# A nanobody against a GIY-YIG nuclease family protein

The surface covered by the nanobody, on a GIY-YIG nuclease family protein from Paenibacillus vulneris, combined a polar, acidic loop with a patch of aliphatic and aromatic side chains bordered by further negative charge. All structures and outcomes described here were computed predictions, and none was tested by experiment.

Target sequence: MSIDEKNYIYLFLDKNEEIIYVGKTKNLTTRLEKQHFTRSGHLPFDCYYRTETILYAQIESEVSMSIYEIYYINKYQPEYNDTHKYKESDIQIDLPELNWVEYKDTGKLKHRTKTKKCSAHMIQARLRDNRDDDLIKAMNELPEYVDKSDIIREALRAYFFDKNLTP

Starting nanobody sequence: DVQLQESGGGLVQAGGSLRLSCAASGSLRSFKKVGWWRQAPGKEREFVARISYKGIIVLADSVKGRFTISIDSAENTLALQMNRLKPEDTAVYYCFAKDDDDYWGQGTQVTVSS

Computed backbone of the complex, before any changes:
Amino acid sequence: MSIDEKNYIYLFLDKNEEIIYVGKTKNLTTRLEKQHFTRSGHLPFDCYYRTETILYAQIESEVSMSIYEIYYINKYQPEYNDTHKYKESDIQIDLPELNWVEYKDTGKLKHRTKTKKCSAHMIQARLRDNRDDDLIKAMNELPEYVDKSDIIREALRAYFFDKNLTP
Amino acid sequence: DVQLQESGGGLVQAGGSLRLSCAASGSLRSFKKVGWWRQAPGKEREFVARISYKGIIVLADSVKGRFTISIDSAENTLALQMNRLKPEDTAVYYCFAKDDDDYWGQGTQVTVSS
């Protein structure tokens, strides 16, 4: 029998008690510890970084679990949900209140080392207005034939492996 | 300056019910969350229940299905309805409110006899 093989709705909350993501799963521990809060989690890193509290509630049936997921996505309009979210949601029903439980494994959920599961690795960093303007300008002035990925790889190699660049 | 005052504690037989109340000097709805914690003799203070300003209710596993938390806006009080009480529920119960700072009440004793 699989661990946590029950129907769950879960919420990610930020430090201000705002709901930033709603999800459902039949395997709560696996979903949170092995799929979400890993280096290869499916949501933008910002979502995981901002998550302060994780709440969950057990739902009696799979159908009701799906209904509650759609209901909460539209009631709270979480920033990191895209599917089943309607911009001008006007919910005319009021489902019974759920009694949430805090997921106590939060300290073990940060981005811990996990078995690699994909054949490609990607990293990215957003260049910031008013803090990285010099880099933004330099990148925009590159000739069209320059592969920006090669520049990033070369910079990373210099940082990690090329100690001979110091005078 | 926020003041929290608990009431409703007492002695009750196992299986019985009690209702705790917490009155606040300021609006309970102005806090990010309000709730209840408890401390049994020789143990650390433990979470019981909370309600956020968005209306999200969180209960500890040990009280789920037995305890209900609510806010009475007309009286500006936070309530904890405790049903099917067990001797393990014996503790001092503290009202808690949080905005940028943490605020605690003085506590009310709940004793559940077997």
């Amino acid at each position: 029998m699989s661990i946590d093989e029950k129907n769950y709705i879960y919420l990610f909350l930020d430090k201000n008690e705002e709901i930033i993501y709603v999800g459902k799963t039949k395997n709560l521990t696996t979903r949170l510890e092995k799929q979400h809060f890993t280096r290869s989690g499916h949501l933008p890193f910002d979502c995981y970084y901002r998550t302060e509290t994780i709440l969950y509630a057990q739902i009696e049936s799979e159908v009701s679990m799906s209904i509650y997921e759609i209901y909460y996505i539209n009631k709270y309009q979480p920033e990191y949900n895209d599917t089943h979210k309607y911009k001008e949601s006007d919910i005319q029903i009021d489902l019974p209140e759920l009694n949430w439980v805090e997921y106590k494994d939060t300290g073990k959920l940060k981005h811990r080392t996990k078995t690699k599961k994909c054949s490609a690795h990607m990293i990215q960093a957003r260049l910031r207005d008013n803090r990285d303007d010099d880099l933004i300008k330099a990148m925009n002035e590159l000739p069209e034939y320059v592969d920006k990925s090669d520049i990033i790889r070369e910079a990373l190699r210099a940082y990690f492996f090329d100690k001979n660049l110091t005078p | 300056d926020v003041q929290l005052q608990e009431s409703g504690g007492g002695l009750v037989q196992a299986g019985g019910s009690l209702r705790l109340s917490c009155a606040a000097s300021g609006s309970l709805r102005s806090f990010k969350k309000v709730g209840w914690w408890r401390q049994a003799p020789g143990k650390e203070r433990e979470f019981v229940a909370r309600i956020s300003y968005k209306g999200i209710i969180v209960l500890a596993d040990s009280v789920k299905g037995r305890f209900t938390i609510s806010i009475d806006s007309a009286e500006n009080t936070l309530a904890l309805q405790m049903n099917r009480l067990k001797p393990e529920d014996t503790a001092v119960y503290y009202c808690f409110a949080k905005d940028d700072d943490d605020y605690w009440g003085q506590g009310t004793q709940v004793t559940v006899s077997s």

Residues were numbered sequentially along each chain, without an antibody numbering scheme. In the starting model, binder K32 and K33 in CDR1, with Y53 and K54 in CDR2, met the target loop from N16 to E18. Binder I56 and V58 covered the patch formed by target I19, L55, Y76, W100 and V101, while binder R50 paired with target E102. Each trial made one substitution in the best design so far and was judged against that design.

## The acidic loop and the neighbouring hydrophobic patch

The first trial, Y53H, replaced a CDR2 tyrosine that lay against target E17 and hydrogen-bonded to E18. The predicted effect was positive, and the substitution was carried forward. The histidine instead bonded to the backbone of target N16. Binder K33 gained packing against target E17, K54 replaced I56 in contact with target I19, and binder L59 lost a backbone hydrogen bond to target W100. The smaller ring may have fitted the loop more comfortably.

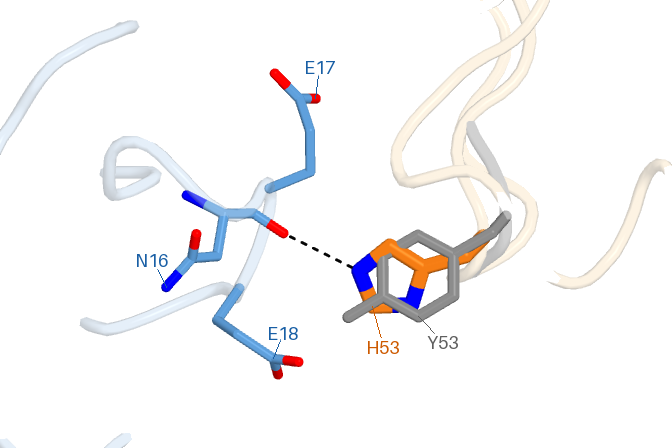
Y53H beside target N16, E17 and E18, with the old side chain in gray, the new one in orange and target residues in blue. Throughout, dashed lines are the polar contacts of just the one model drawn; some don't hold up in repeat predictions, and the text doesn't count them.

In CDR1, K33Y removed a lysine that both rested on target E17 and formed a salt bridge with it. The variant was a poorer predicted binder and was set aside. Tyrosine kept the packing but made no polar bond to E17, and the salt bridge from binder R50 to target E102 also disappeared. These lost polar interactions probably accounted for the decline.

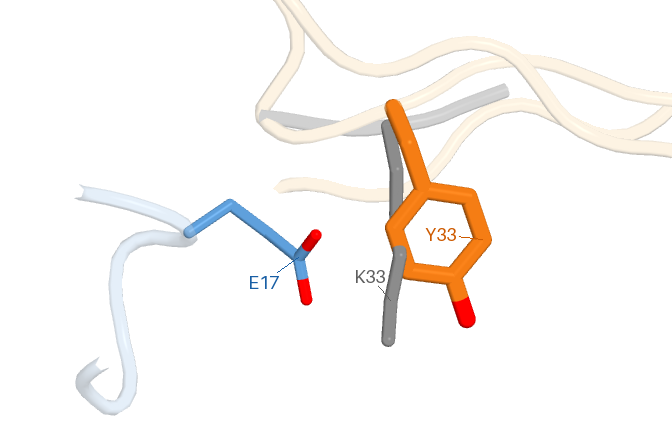
K33Y shown with target E17.

I56N placed an amide in CDR2 where isoleucine had packed against target Y76 and W100. This design was expected to be a much weaker binder and was dropped. It could not be placed reliably on the target, so its contacts were unknown. A likely explanation was that asparagine would have to shed water against a largely nonpolar surface with few hydrogen bonds to offer in return.

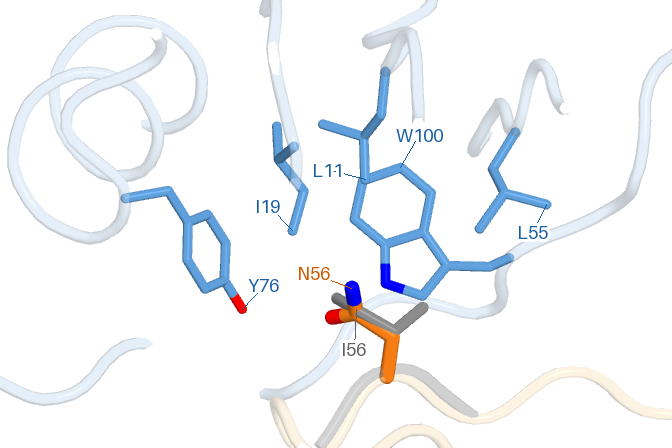
I56N, laid onto the earlier design's pose, among target L11, I19, L55, Y76 and W100.

H53N exchanged the histidine that bonded to the backbone of target N16 for asparagine. Here the predicted effect was negative, and histidine stayed. The asparagine only grazed target N16 and E17, while contact with target I19 passed from binder K54 back to I56. Although also a hydrogen-bond donor, asparagine apparently lacked the reach or geometry to engage the loop.

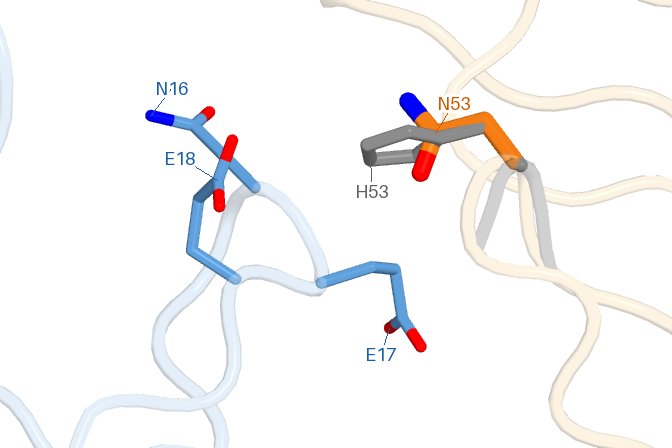
H53N next to target N16, E17 and E18.

## The rim of the hydrophobic patch

Binder R50, in CDR2, formed a salt bridge with target E102, and R50I substituted a shorter, uncharged side chain. The result was a far poorer predicted binder, which was not kept. No dependable bound arrangement emerged. Losing the charge pair plausibly contributed, and the branched isoleucine may also have fitted badly at this position.

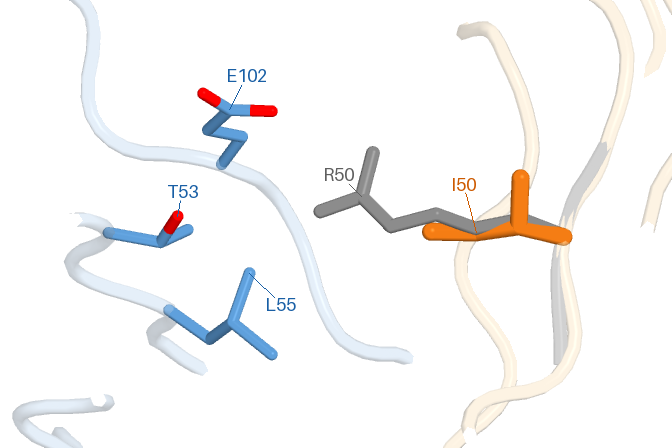
R50I, superimposed on the earlier design's pose, with target T53, L55 and E102.

I57V trimmed a methyl group from a CDR2 residue that only brushed target W100. Predicted binding was essentially unchanged, so isoleucine was retained. Valine made the same marginal contact, suggesting that neither side chain contributed much to the interface.

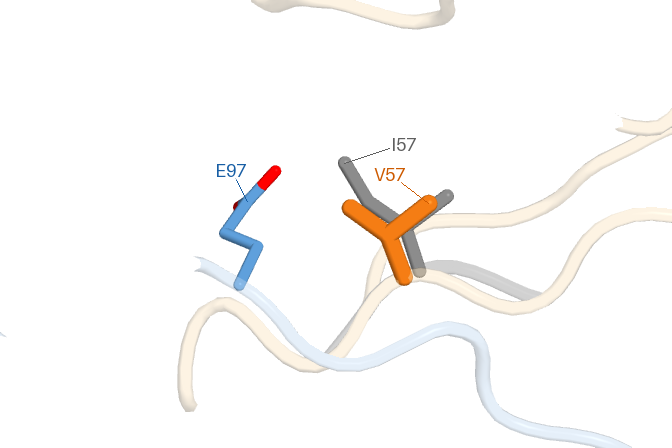
I57V shown with target E97.

G55T added a side chain to a CDR2 glycine that had only slight contact with target E97. The predicted effect was strongly negative, and glycine remained. The modelled complex was too uncertain for contacts to be assigned. Glycine permits backbone angles that are unfavourable for threonine, so the substitution may have distorted the CDR2 turn or simply crowded it.

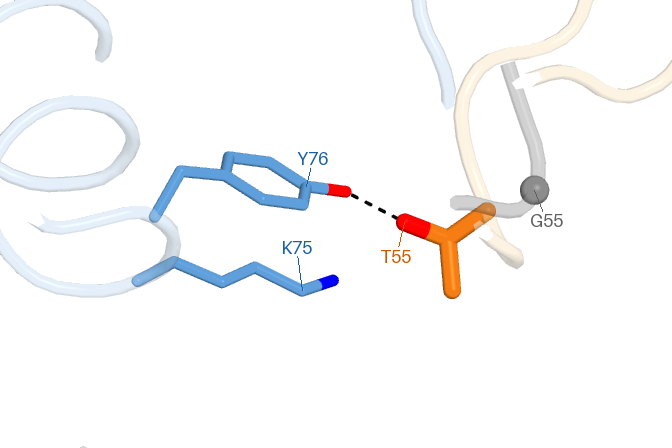
G55T near target K75 and Y76.

R50D reversed the charge of the arginine paired with target E102. The variant was expected to be a weaker binder and was discarded. Aspartate found no consistent partner on the target, and binder I56 took over the contact with target I19 from K54. Both substitutions at position 50 pointed to the value of the salt bridge, although the contacts did not explain why charge reversal cost less than isoleucine.

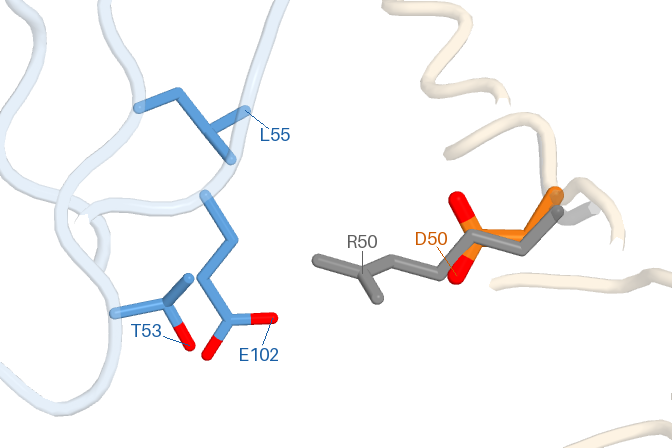
R50D with target T53, L55 and E102.

With I57W, a large aromatic ring replaced the isoleucine at the edge of target W100. This gave a poorer predicted binder, and the best design so far stood. The tryptophan packed against target E97 and hydrogen-bonded to it. However, binder H53 traded its bond to the target N16 backbone for packing on E17, and binder K54 lost contact with target I19. Accommodating the ring may have shifted CDR2 at a cost greater than the local gain.

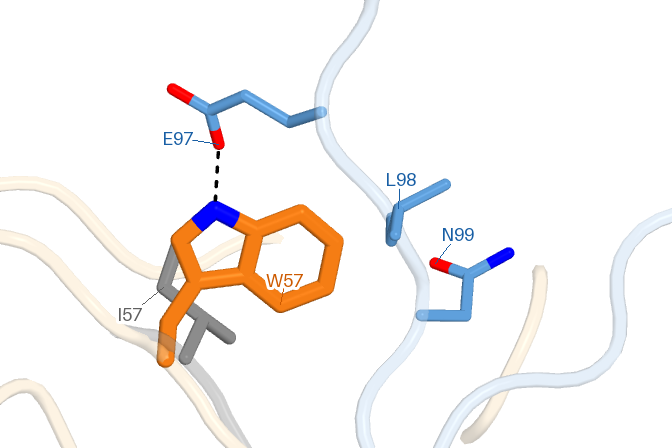
I57W alongside target E97, L98 and N99.

## From the acidic loop to the aromatic residues

K32N shortened a CDR1 lysine that lay against target N16 and hydrogen-bonded to it. The predicted effect was neutral, and the substitution was not adopted. Asparagine lost the bond but packed against target N16 and E17, while binder I56 regained contact with target I19. Either the bond mattered little or the added packing offset its loss.

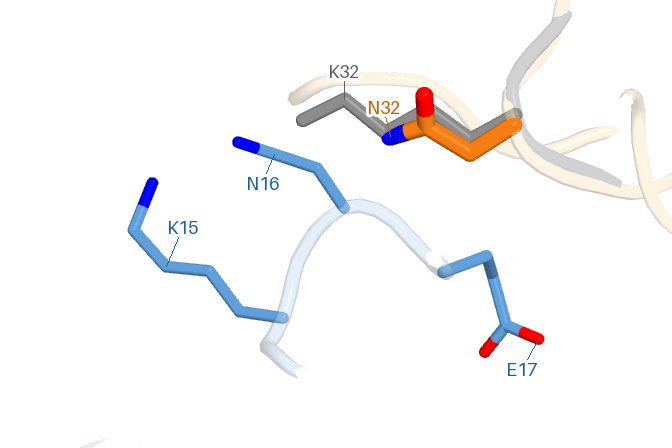
K32N beside target K15, N16 and E17.

I56L moved the branch point of the side chain seated on target Y76 and W100. The variant was expected to bind about as well, so isoleucine stayed. Leucine touched target L11, I19, L55 and W100 but no longer Y76. Binder I57 gained a backbone hydrogen bond with target W100, and binder K54 left target I19. The patch seemed to accept either shape of a similarly sized hydrophobic residue.

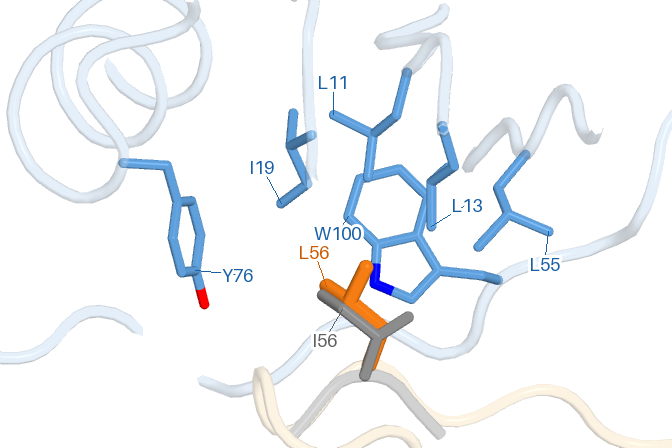
I56L among target L11, L13, I19, L55, Y76 and W100.

K54L removed the charge from a CDR2 residue that formed a salt bridge with target E18 and leaned on I19. The design was expected to be a stronger binder and became the best design so far. Leucine packed against target E18, I19 and Y76, and its backbone hydrogen-bonded to Y76. Binder H53 also gained a hydrogen bond to target E18. Wider coverage of the hydrophobic patch probably outweighed the salt bridge, particularly as the glutamate acquired another polar partner.

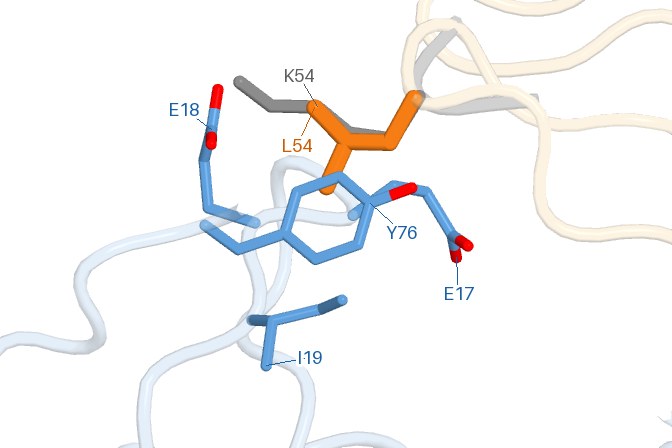
K54L with target E17, E18, I19 and Y76.

In this background, K33H replaced the lysine that packed and paired with target E17. Predicted binding showed no appreciable change, and lysine was kept. Histidine preserved the packing and hydrogen-bonded to E17. Binder K32 moved its hydrogen bond from target N16 to the K15 backbone, and binder H53 lost its bond to target E18. Together with K33Y, this suggested that a polar bond to E17 mattered but need not be a salt bridge.

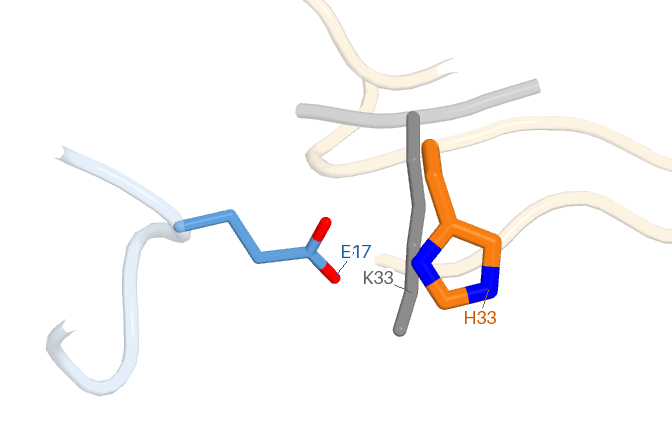
K33H next to target E17.

H53Y restored the starting tyrosine in place of a histidine that now bonded to both target E18 and the N16 backbone. It produced a much poorer predicted binder and was rejected. The variant had no trustworthy position on the target. The direction agreed with the first trial, but no contacts were available to explain the larger effect. With leucine at binder position 54, the loop may have had less room for tyrosine.

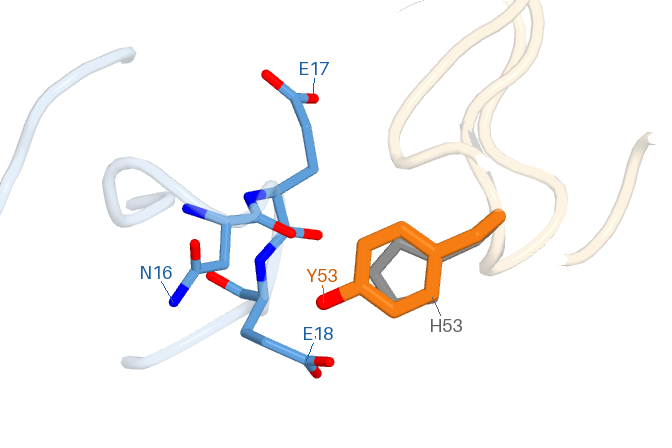
H53Y beside target N16, E17 and E18.

## The surface around target E97 and W100

I57K introduced a positive charge where isoleucine only skimmed target E97 and W100. The variant was a better predicted binder and was carried forward. Lysine lay along target E97 and formed a salt bridge with it, leaving contacts elsewhere unchanged. Its flexible chain probably reached the glutamate without the disturbance that accompanied tryptophan.

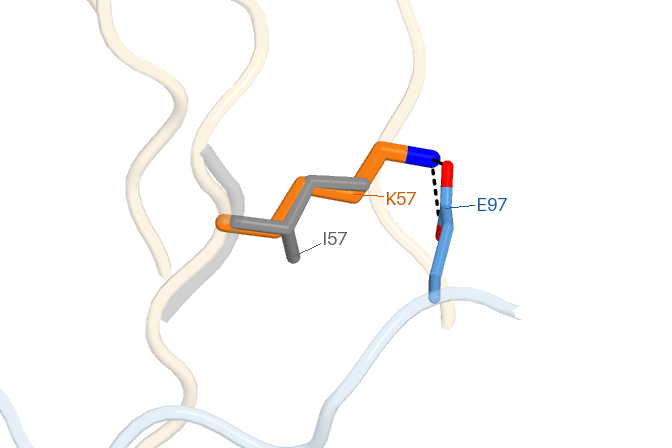
I57K shown with target E97.

I56T put a smaller, hydroxyl-bearing residue in place of the isoleucine packed against target I19, Y76 and W100. The predicted effect was large and negative, and isoleucine was retained. No reliable model of the complex was obtained. Threonine shares the β-branching of isoleucine, so this result, with those for asparagine and leucine, implied that nonpolar bulk mattered more than branching.

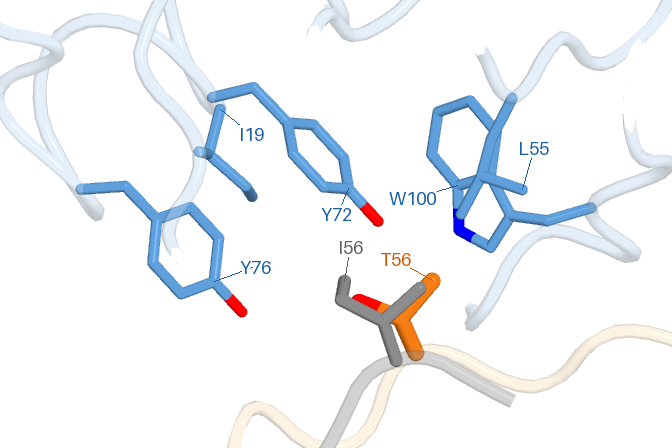
I56T among target I19, L55, Y72, Y76 and W100.

## The interface as a whole

The best design overall carried Y53H, K54L and I57K, all in CDR2. It was a far better predicted binder than the starting nanobody, and its interface was modelled with moderate confidence.

Final sequence: DVQLQESGGGLVQAGGSLRLSCAASGSLRSFKKVGWWRQAPGKEREFVARISHLGIKVLADSVKGRFTISIDSAENTLALQMNRLKPEDTAVYYCFAKDDDDYWGQGTQVTVSS

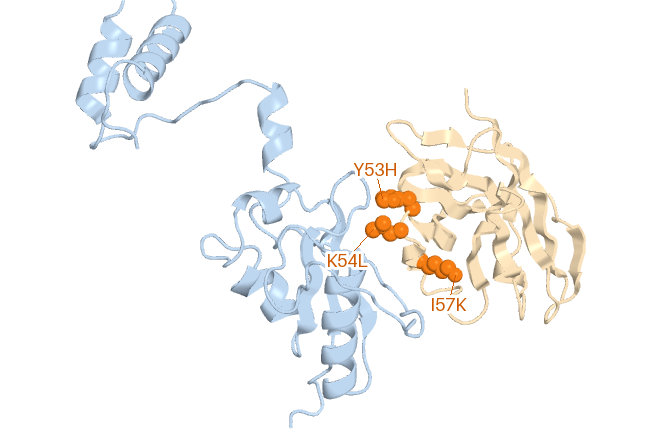
The whole final complex, with the target in pale blue, the binder in pale orange and side chains that differ from the start as orange spheres.

The predictions favoured a hydrophobic centre in CDR2, with leucine at binder position 54 against target I19 and Y76, and isoleucine or leucine at position 56 against target I19 and W100. Binder V58 extended this centre to target L55 but was never varied. Around it, they favoured polar partners for the target's glutamates: arginine at binder position 50 for E102, lysine at 57 for E97, lysine or histidine at 33 for E17, and histidine at 53 for E18 and the N16 backbone. Binder position 32 accepted lysine or asparagine, while glycine was preferred to threonine at 55. The binder residues predicted to be worth avoiding were small polar ones at 56, threonine at 55, isoleucine or aspartate at 50, tyrosine or asparagine at 53, tyrosine at 33 and tryptophan at 57.